The target is an ABM domain-containing protein from Clostridium.

Target sequence: MIIITAKSIVKQDKIDEFINLAKELVKKSVKESGCISYNLYQDINYENMFTFIEEWESKKAIKSHNDSDHFKTIVPELEKLREKSADINLYKKI

Starting minibinder sequence: NEEEEEEQVEAFRPRIRELMPERKRRLGLTPEEEEQEIENAVKFFRLFIDDGDVSDEQILAMAY

The predicted pose of the binder on its target:
């Protein structure tokens, strides 16, 4: 099992657009084979800070996710809405 | 082994910089943001370093 966290700081005037696109990404990603969970969280204190927390069965599942149409379509659009590059971290359960 | 992995990562780093997708270059990244994009790609490279089914180009696509 592999955990991915992807933290985004979103442009203040783009928060609603980010949420709408990101929710569509969540909706499609949870249906993928090998996706254990895929959720979007908003920081309680900073309305423009969000984190995706993803649980994948395998690195093969991650590869399939990144090759998917919804990833290739939605992620580049989310990219335009951020103030800066995402902070991405990968974890294994010990 | 771990020393060989670090050599592979360091050899891969210039290629990561060279192959950054044009859409990311058009974002107007600062030098700090560019390094963050490269480090994100390196994290995915490390995950797949021993996997013969994933090319360097596929790893870069996954990081972006």
């Amino acid at each position: 099992m592999i955990i991915i966290t992807a933290k985004s700081i979103v442009k203040q005037d783009k928060i609603d657009e980010f949420i709408n696109l990101a929710k569509e990404l969540v909706k499609k990603s949870v249906k993928e084979s090998g996706c254990i969970s895929y959720n979007l969280y908003q920081d309680i204190n900073y309305e423009n800070m969000f984190t995706f927390i993803e649980e994948w069965e395998s690195k093969k599942a991650i590869k399939s996710h990144n090759d998917s149409d919804h990833f290739k379509t939605i992620v580049p659009e989310l990219e335009k809405l951020r103030e800066k590059s995402a902070d991405i971290n990968l974890y294994k359960k010990i | 082994n771990e020393e060989e992995e670090e050599e592979q990562v360091e050899a891969f780093r210039p290629r990561i910089r060279e192959l950054m997708p044009e859409r990311k270059r058009r974002l107007g990244l600062t030098p700090e943001e560019e390094e963050q994009e490269i480090e994100n790609a390196v994290k995915f490279f490390r995950l797949f370093i021993d996997d013969g089914d994933v090319s360097d180009e596929q790893i870069l696509a996954m990081a972006y």

Every structure and effect described here is a computed prediction, not a measurement.

## Variant 1: K43E

Given K43E, binding is expected to be greatly diminished. In helix 2 of the starting binder, K43 hydrogen bonds to the target's N89 and I88 backbone, and lies against I88 and L90. Glutamate is shorter and cannot donate those bonds, which may explain the loss. The mutant cannot be placed reliably on the target, so its contacts are unknown.

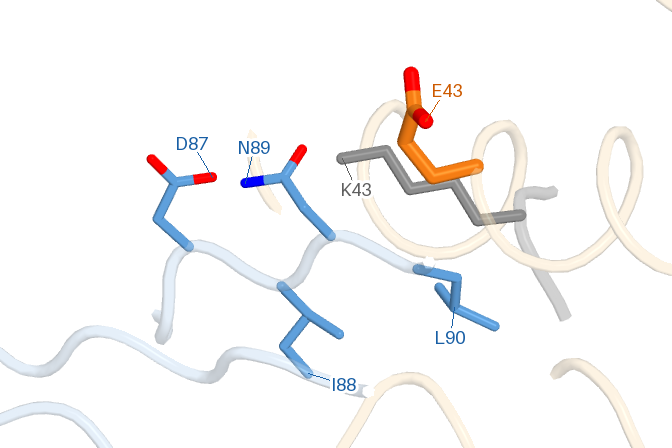
K43E is shown near target D87, I88, N89 and L90, with the old side chain gray, the new one orange and target residues blue. Here and below, any dashes link polar atoms that lie close in one sampled model; the description keeps to bonds found in a majority of the models.

## Variant 2: P31L

With P31L, predicted binding is tighter than that of the parent sequence. Neither proline nor leucine at this binder loop position touches the target consistently, so direct contacts do not explain the gain. Nearby, binder E33 settles against target S85 and bonds to its backbone, while binder K24 and L27 lose contacts with target E79. Removing the rigid proline may let the loop sit differently. P31L is carried forward into the parent sequence.

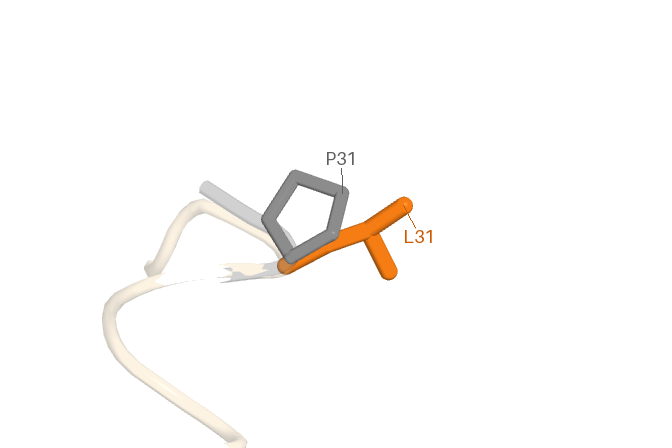
P31L is shown with no target residue close enough to be drawn.

## Variant 3: A61N

The mutation is A61N, and its predicted effect is a looser hold on the target. Binder A61, in helix 3, only grazes target F71; asparagine grazes F71 and N66 without forming a hydrogen bond. The binder's terminal Y64 also moves from target E79 toward F52 and H65. Asparagine suits helices less well than alanine and may unsettle this end of the binder. The mutation is dropped.

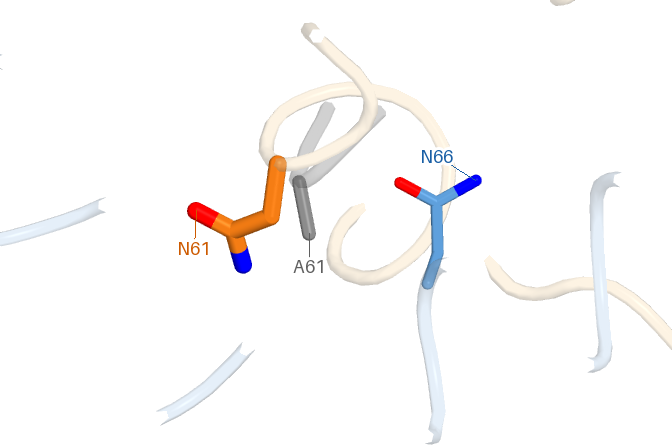
A61N is shown near target N66.

## Variant 4: E37K

The sequence containing E37K is predicted to bind more loosely than the parent sequence. Binder E37, in helix 2, rests against target S85 and hydrogen bonds to it. Lysine gives this up for a salt bridge with target E79, while binder R23 loses its own bridge to E79 and binder E33 loses its bond to the S85 backbone. The new charge pair apparently costs more than it contributes, and E37 stays.

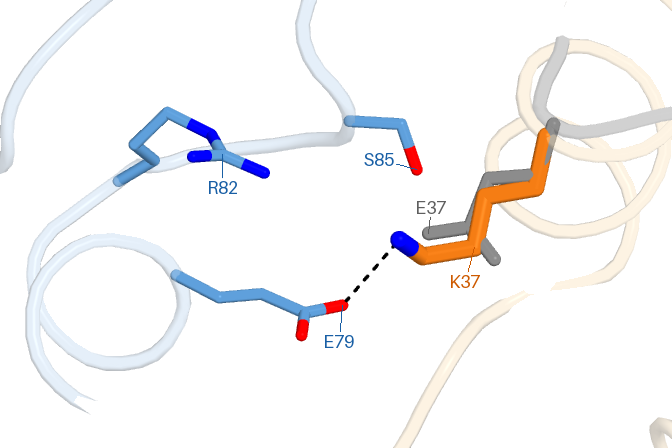
E37K is shown with target E79, R82 and S85.

## Variant 5: Q58E

In silico, Q58E should leave affinity about the same. Binder Q58, in helix 3, makes only glancing contact with target K63 and D67. Glutamate forms a salt bridge with K63 but also brings its negative charge close to D67. Attraction and repulsion may cancel, a reminder to check all the neighbors of a new charge. The parent sequence is unchanged.

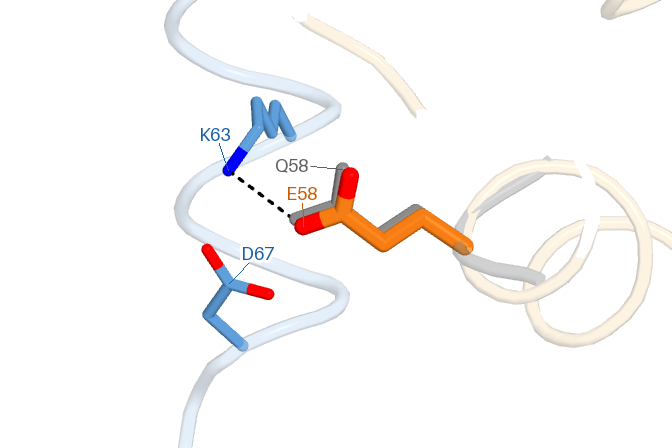
Q58E is shown with target K63 and D67.

## Variant 6: A63E

Owing to A63E, the modelled complex weakens. Binder A63, at the end of helix 3, just brushes target I88. Glutamate makes fuller contact with I88, but it brings a charged group toward a hydrophobic side chain and gains no salt bridge in return. That mismatch may outweigh the added contact. Alanine is retained.

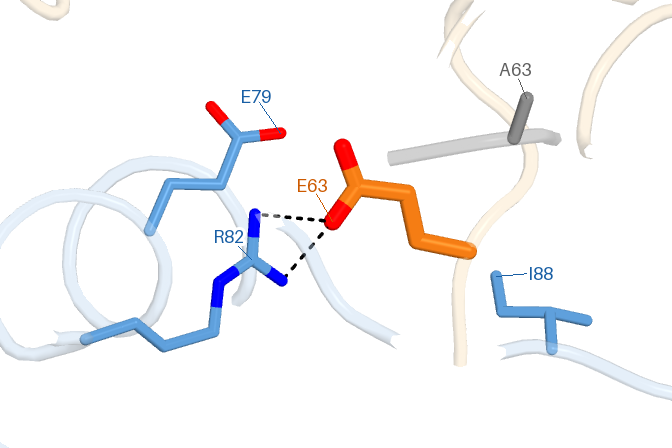
A63E is shown with target E79, R82 and I88.

## Variant 7: L47T

Given L47T, the prediction is for diminished binding. Binder L47, in helix 2, nestles against target I2, K59 and L90, and its backbone hydrogen bonds to K59. Threonine keeps that bond and the contacts with K59 and L90, but no longer reaches I2. Binder K43 also comes away from target L90. A shorter, more polar side chain seems to cover this largely hydrophobic patch less well, and leucine stays.

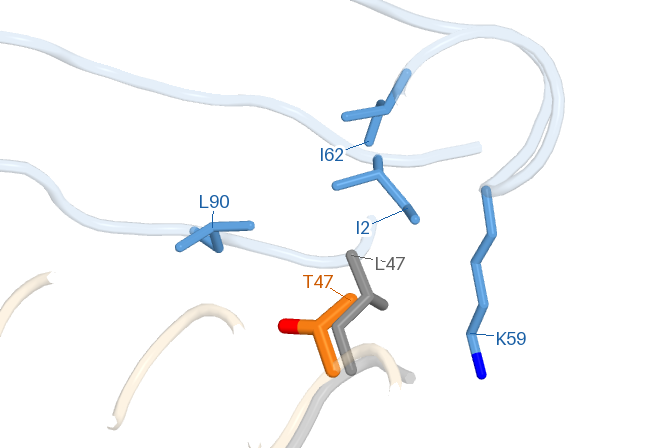
L47T is shown with target I2, K59, I62 and L90.

## Variant 8: L27V

L27V is probably indistinguishable from the parent sequence in predicted binding. Binder L27, in helix 1, only skims target E79 at this stage, and the shorter valine has no lasting contact with the target. Little seems to be lost by trimming so marginal a contact. The mutation is not kept.

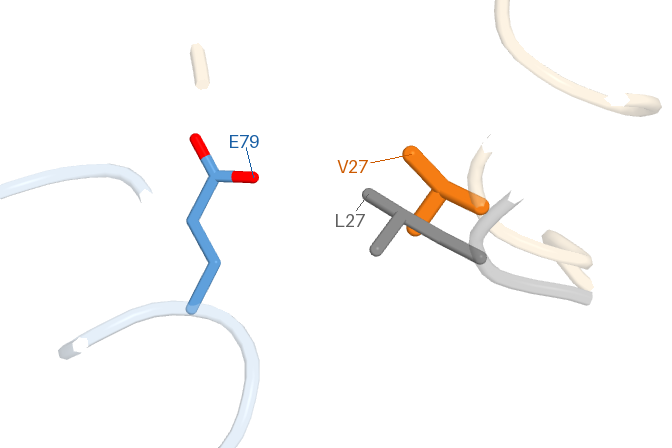
L27V is shown near target E79.

## Variant 9: K43E

The mutation is K43E, now alongside P31L, and the predicted hold on the target is far looser. Lysine again hydrogen bonds to the target's I88 backbone and N89, and leans on L90. Glutamate merely brushes these residues, and binder R23 loses its salt bridge with target E79. This target strand appears to need a long hydrogen bond donor, and its acidic D87 may further disfavor glutamate. K43 remains.

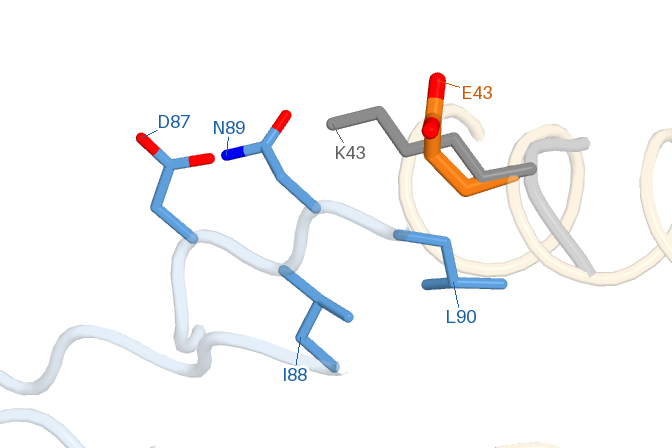
K43E is shown with target D87, I88, N89 and L90.

## Variant 10: E33N

The sequence containing E33N is expected to bind about as tightly as the parent sequence. In the binder's loop, E33 lies against target K84 and S85 and hydrogen bonds to the S85 backbone. Asparagine keeps only the K84 contact. However, binder L27 now meets target P76, and binder L29 and Y64 reach target E79 and V75, respectively. These gains may offset the loss at S85. E33N is not adopted.

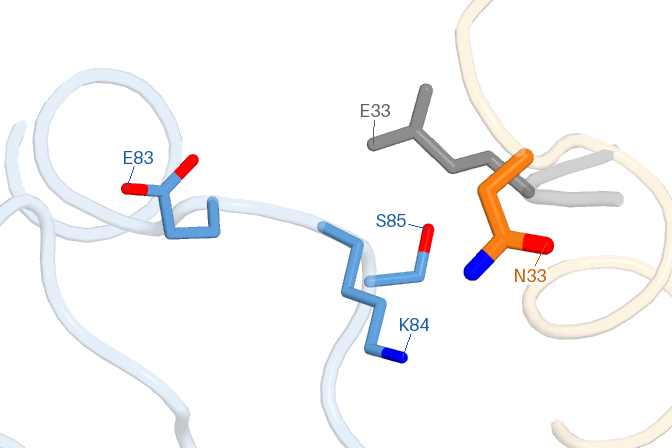
E33N is shown with target E83, K84 and S85.

## Variant 11: A63G

In silico, A63G should lower affinity sharply. Binder A63 loses its light touch on target I88, and the glycine backbone hydrogen bonds to target N66 instead. The binder shifts on the target, with its R23 losing the salt bridge to target E79 and its K43 leaving target L90 for I88. Glycine's flexibility may loosen the end of helix 3. Together with A63E, this suggests a position suited to a small, nonpolar helix former, and alanine stays.

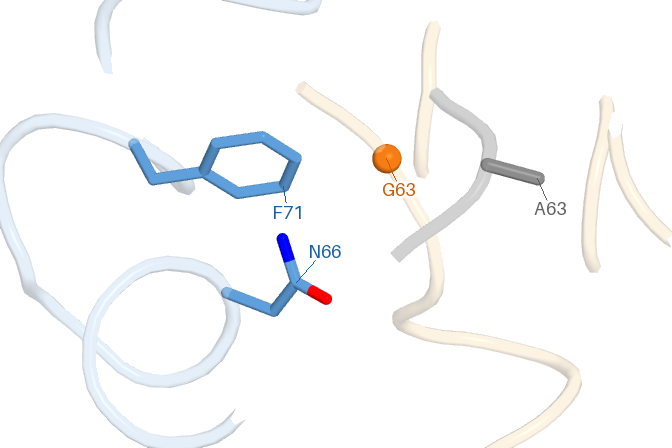
A63G is shown near target N66 and F71, with the old binder laid onto the new pose.

## Variant 12: N40R

Owing to N40R, the complex is predicted to weaken. Binder N40, in helix 2, hydrogen bonds to the backbone of target A86 and I88 while resting against I88. Arginine keeps the I88 contact but loses the bonds, and binder E33 and Q36 come away from target S85. Asparagine's compact amide can both donate and accept hydrogen bonds, which probably suits this stretch of backbone better than a long, bulky cation. The mutation is discarded.

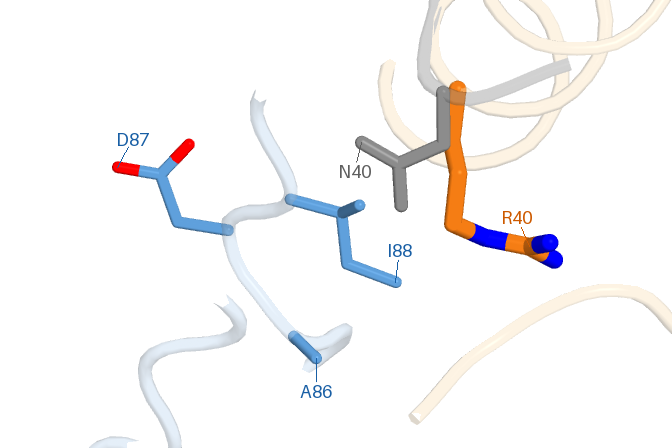
N40R is shown with target A86, D87 and I88.

## Variant 13: E33D

Given E33D, binding is expected to be greatly improved. Aspartate gives up the binder's contact from this position to target K84, but keeps both the contact with S85 and the bond to its backbone. Binder L27 now rests on target P76, binder L29 lies against target E79 and K80, and binder R23 no longer sits close to the like charge of target R82.

Most of these neighboring changes also appear with E33N, which lets go of S85. One reading is that a shorter side chain lets the loop settle closer, while a carboxylate is needed to keep hold of S85. E33D joins P31L in the parent sequence.

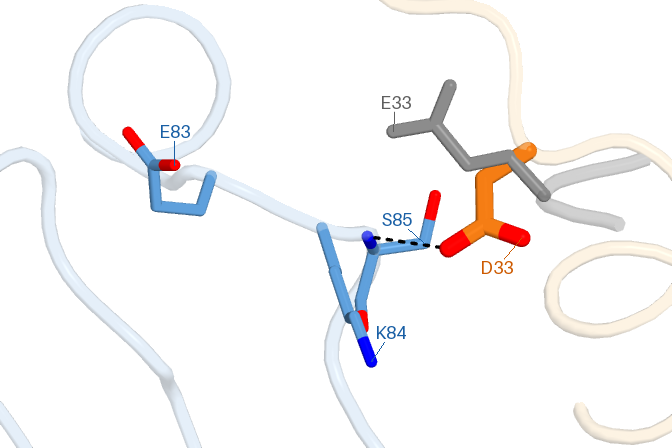
E33D is shown with target E83, K84 and S85.

## Variant 14: Y64D

With Y64D, predicted binding is looser than that of the new parent sequence. The binder's terminal Y64 lies against target E79, and its backbone hydrogen bonds to target R82. Aspartate instead touches target F71 and sits near the like-charged target E54, while binder L29 loses its contacts with target E79 and K80. Losing the broad aromatic ring and adding charge repulsion may both contribute. Tyrosine is kept.

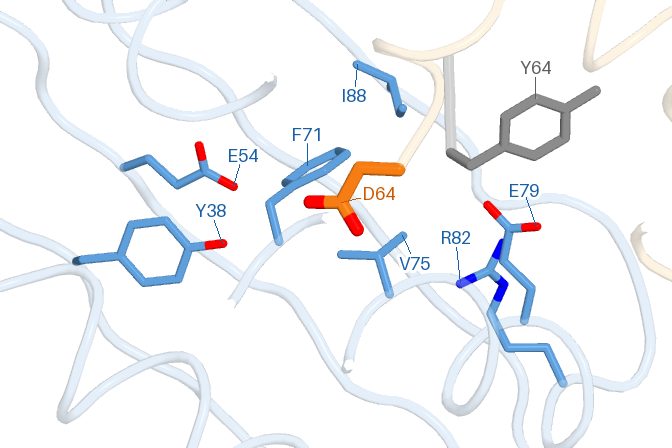
Y64D is shown with target Y38, E54, F71, V75, E79, R82 and I88.

## Variant 15: E37D

The mutation is E37D, and the computed hold on the target is much looser. Binder E37 hydrogen bonds to target S85 and sits against it, whereas the shorter aspartate scarcely reaches it. Binder L27 and L29 also lose target P76 and K80, respectively. Both E37K and E37D forfeit the S85 bond, suggesting that this position needs glutamate's length as well as its carboxylate. E37 stays.

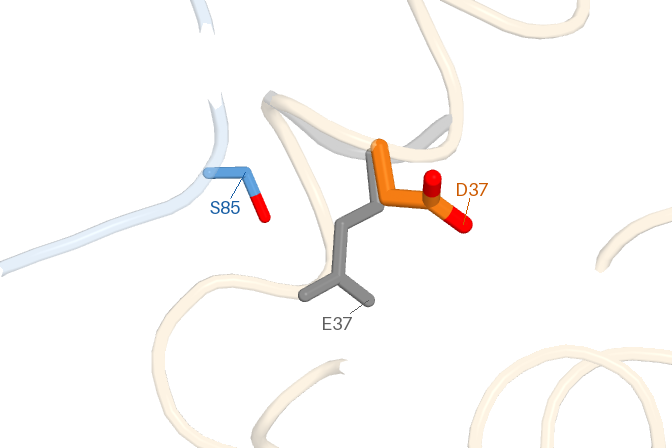
E37D is shown near target S85.

## Variant 16: A63G

The sequence containing A63G, this time alongside P31L and E33D, is predicted to bind far more loosely. Glycine again trades a faint contact with target I88 for a backbone hydrogen bond to target N66. Binder Y64 finds target A6, Y38 and F52, but binder N40 loses its bond to the target's I88 backbone, and binder L27 and L29 leave target P76 and K80. As before, a more flexible helix end may disturb distant contacts. The mutation is not carried forward.

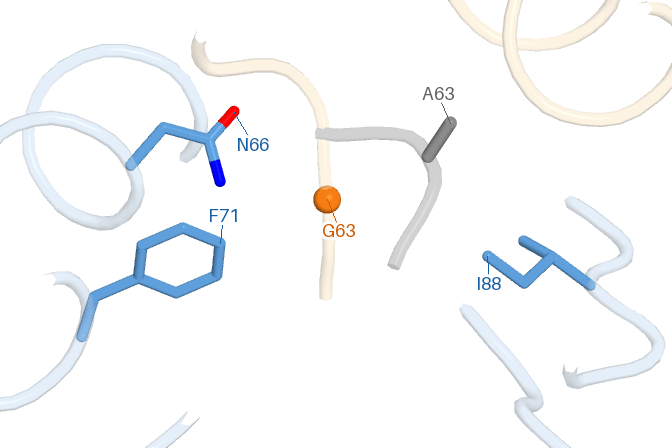
A63G is shown with target N66, F71 and I88.

## What the target favors

The best design overall carries P31L and E33D. It is predicted to bind far better than the starting binder, with a confidently modelled interface.

Final sequence: NEEEEEEQVEAFRPRIRELMPERKRRLGLTLEDEEQEIENAVKFFRLFIDDGDVSDEQILAMAY

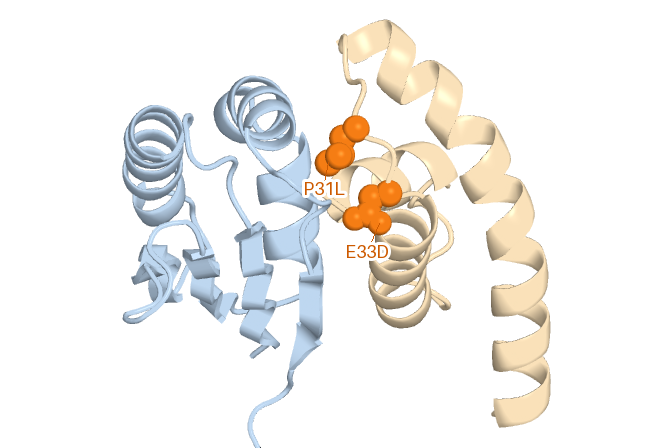
The whole final complex is shown with the target pale blue, the binder pale orange and the side chains that differ from the start as orange spheres.

The predictions favor a binder that matches the target's loop and strand from S85 to L90 with polar side chains of particular lengths. On the binder, that means a short aspartate at 33 and a longer glutamate at 37 for target S85, asparagine at 40 for the A86 and I88 backbone, and lysine at 43 for the I88 backbone and N89.

Beside these, the predictions favor hydrophobic bulk, with binder L47 covering target I2 and L90. Binder F44 meets target I4, I88 and L90, and binder F48 meets target K59 and K63, although neither phenylalanine is tested by mutation. Around target E79, the best design places R23 in a salt bridge, with L29 and Y64 lying alongside. Leucine is preferred to proline at binder position 31, where it ends up against target K84, and alanine is the best residue tried at 61 and 63.

The predictions argue against glutamate at binder position 43, lysine or aspartate at 37, arginine at 40, threonine at 47, asparagine at 61, glycine or glutamate at 63, and aspartate at 64. They also give little reason to add a salt bridge that displaces existing hydrogen bonds or places like charges together.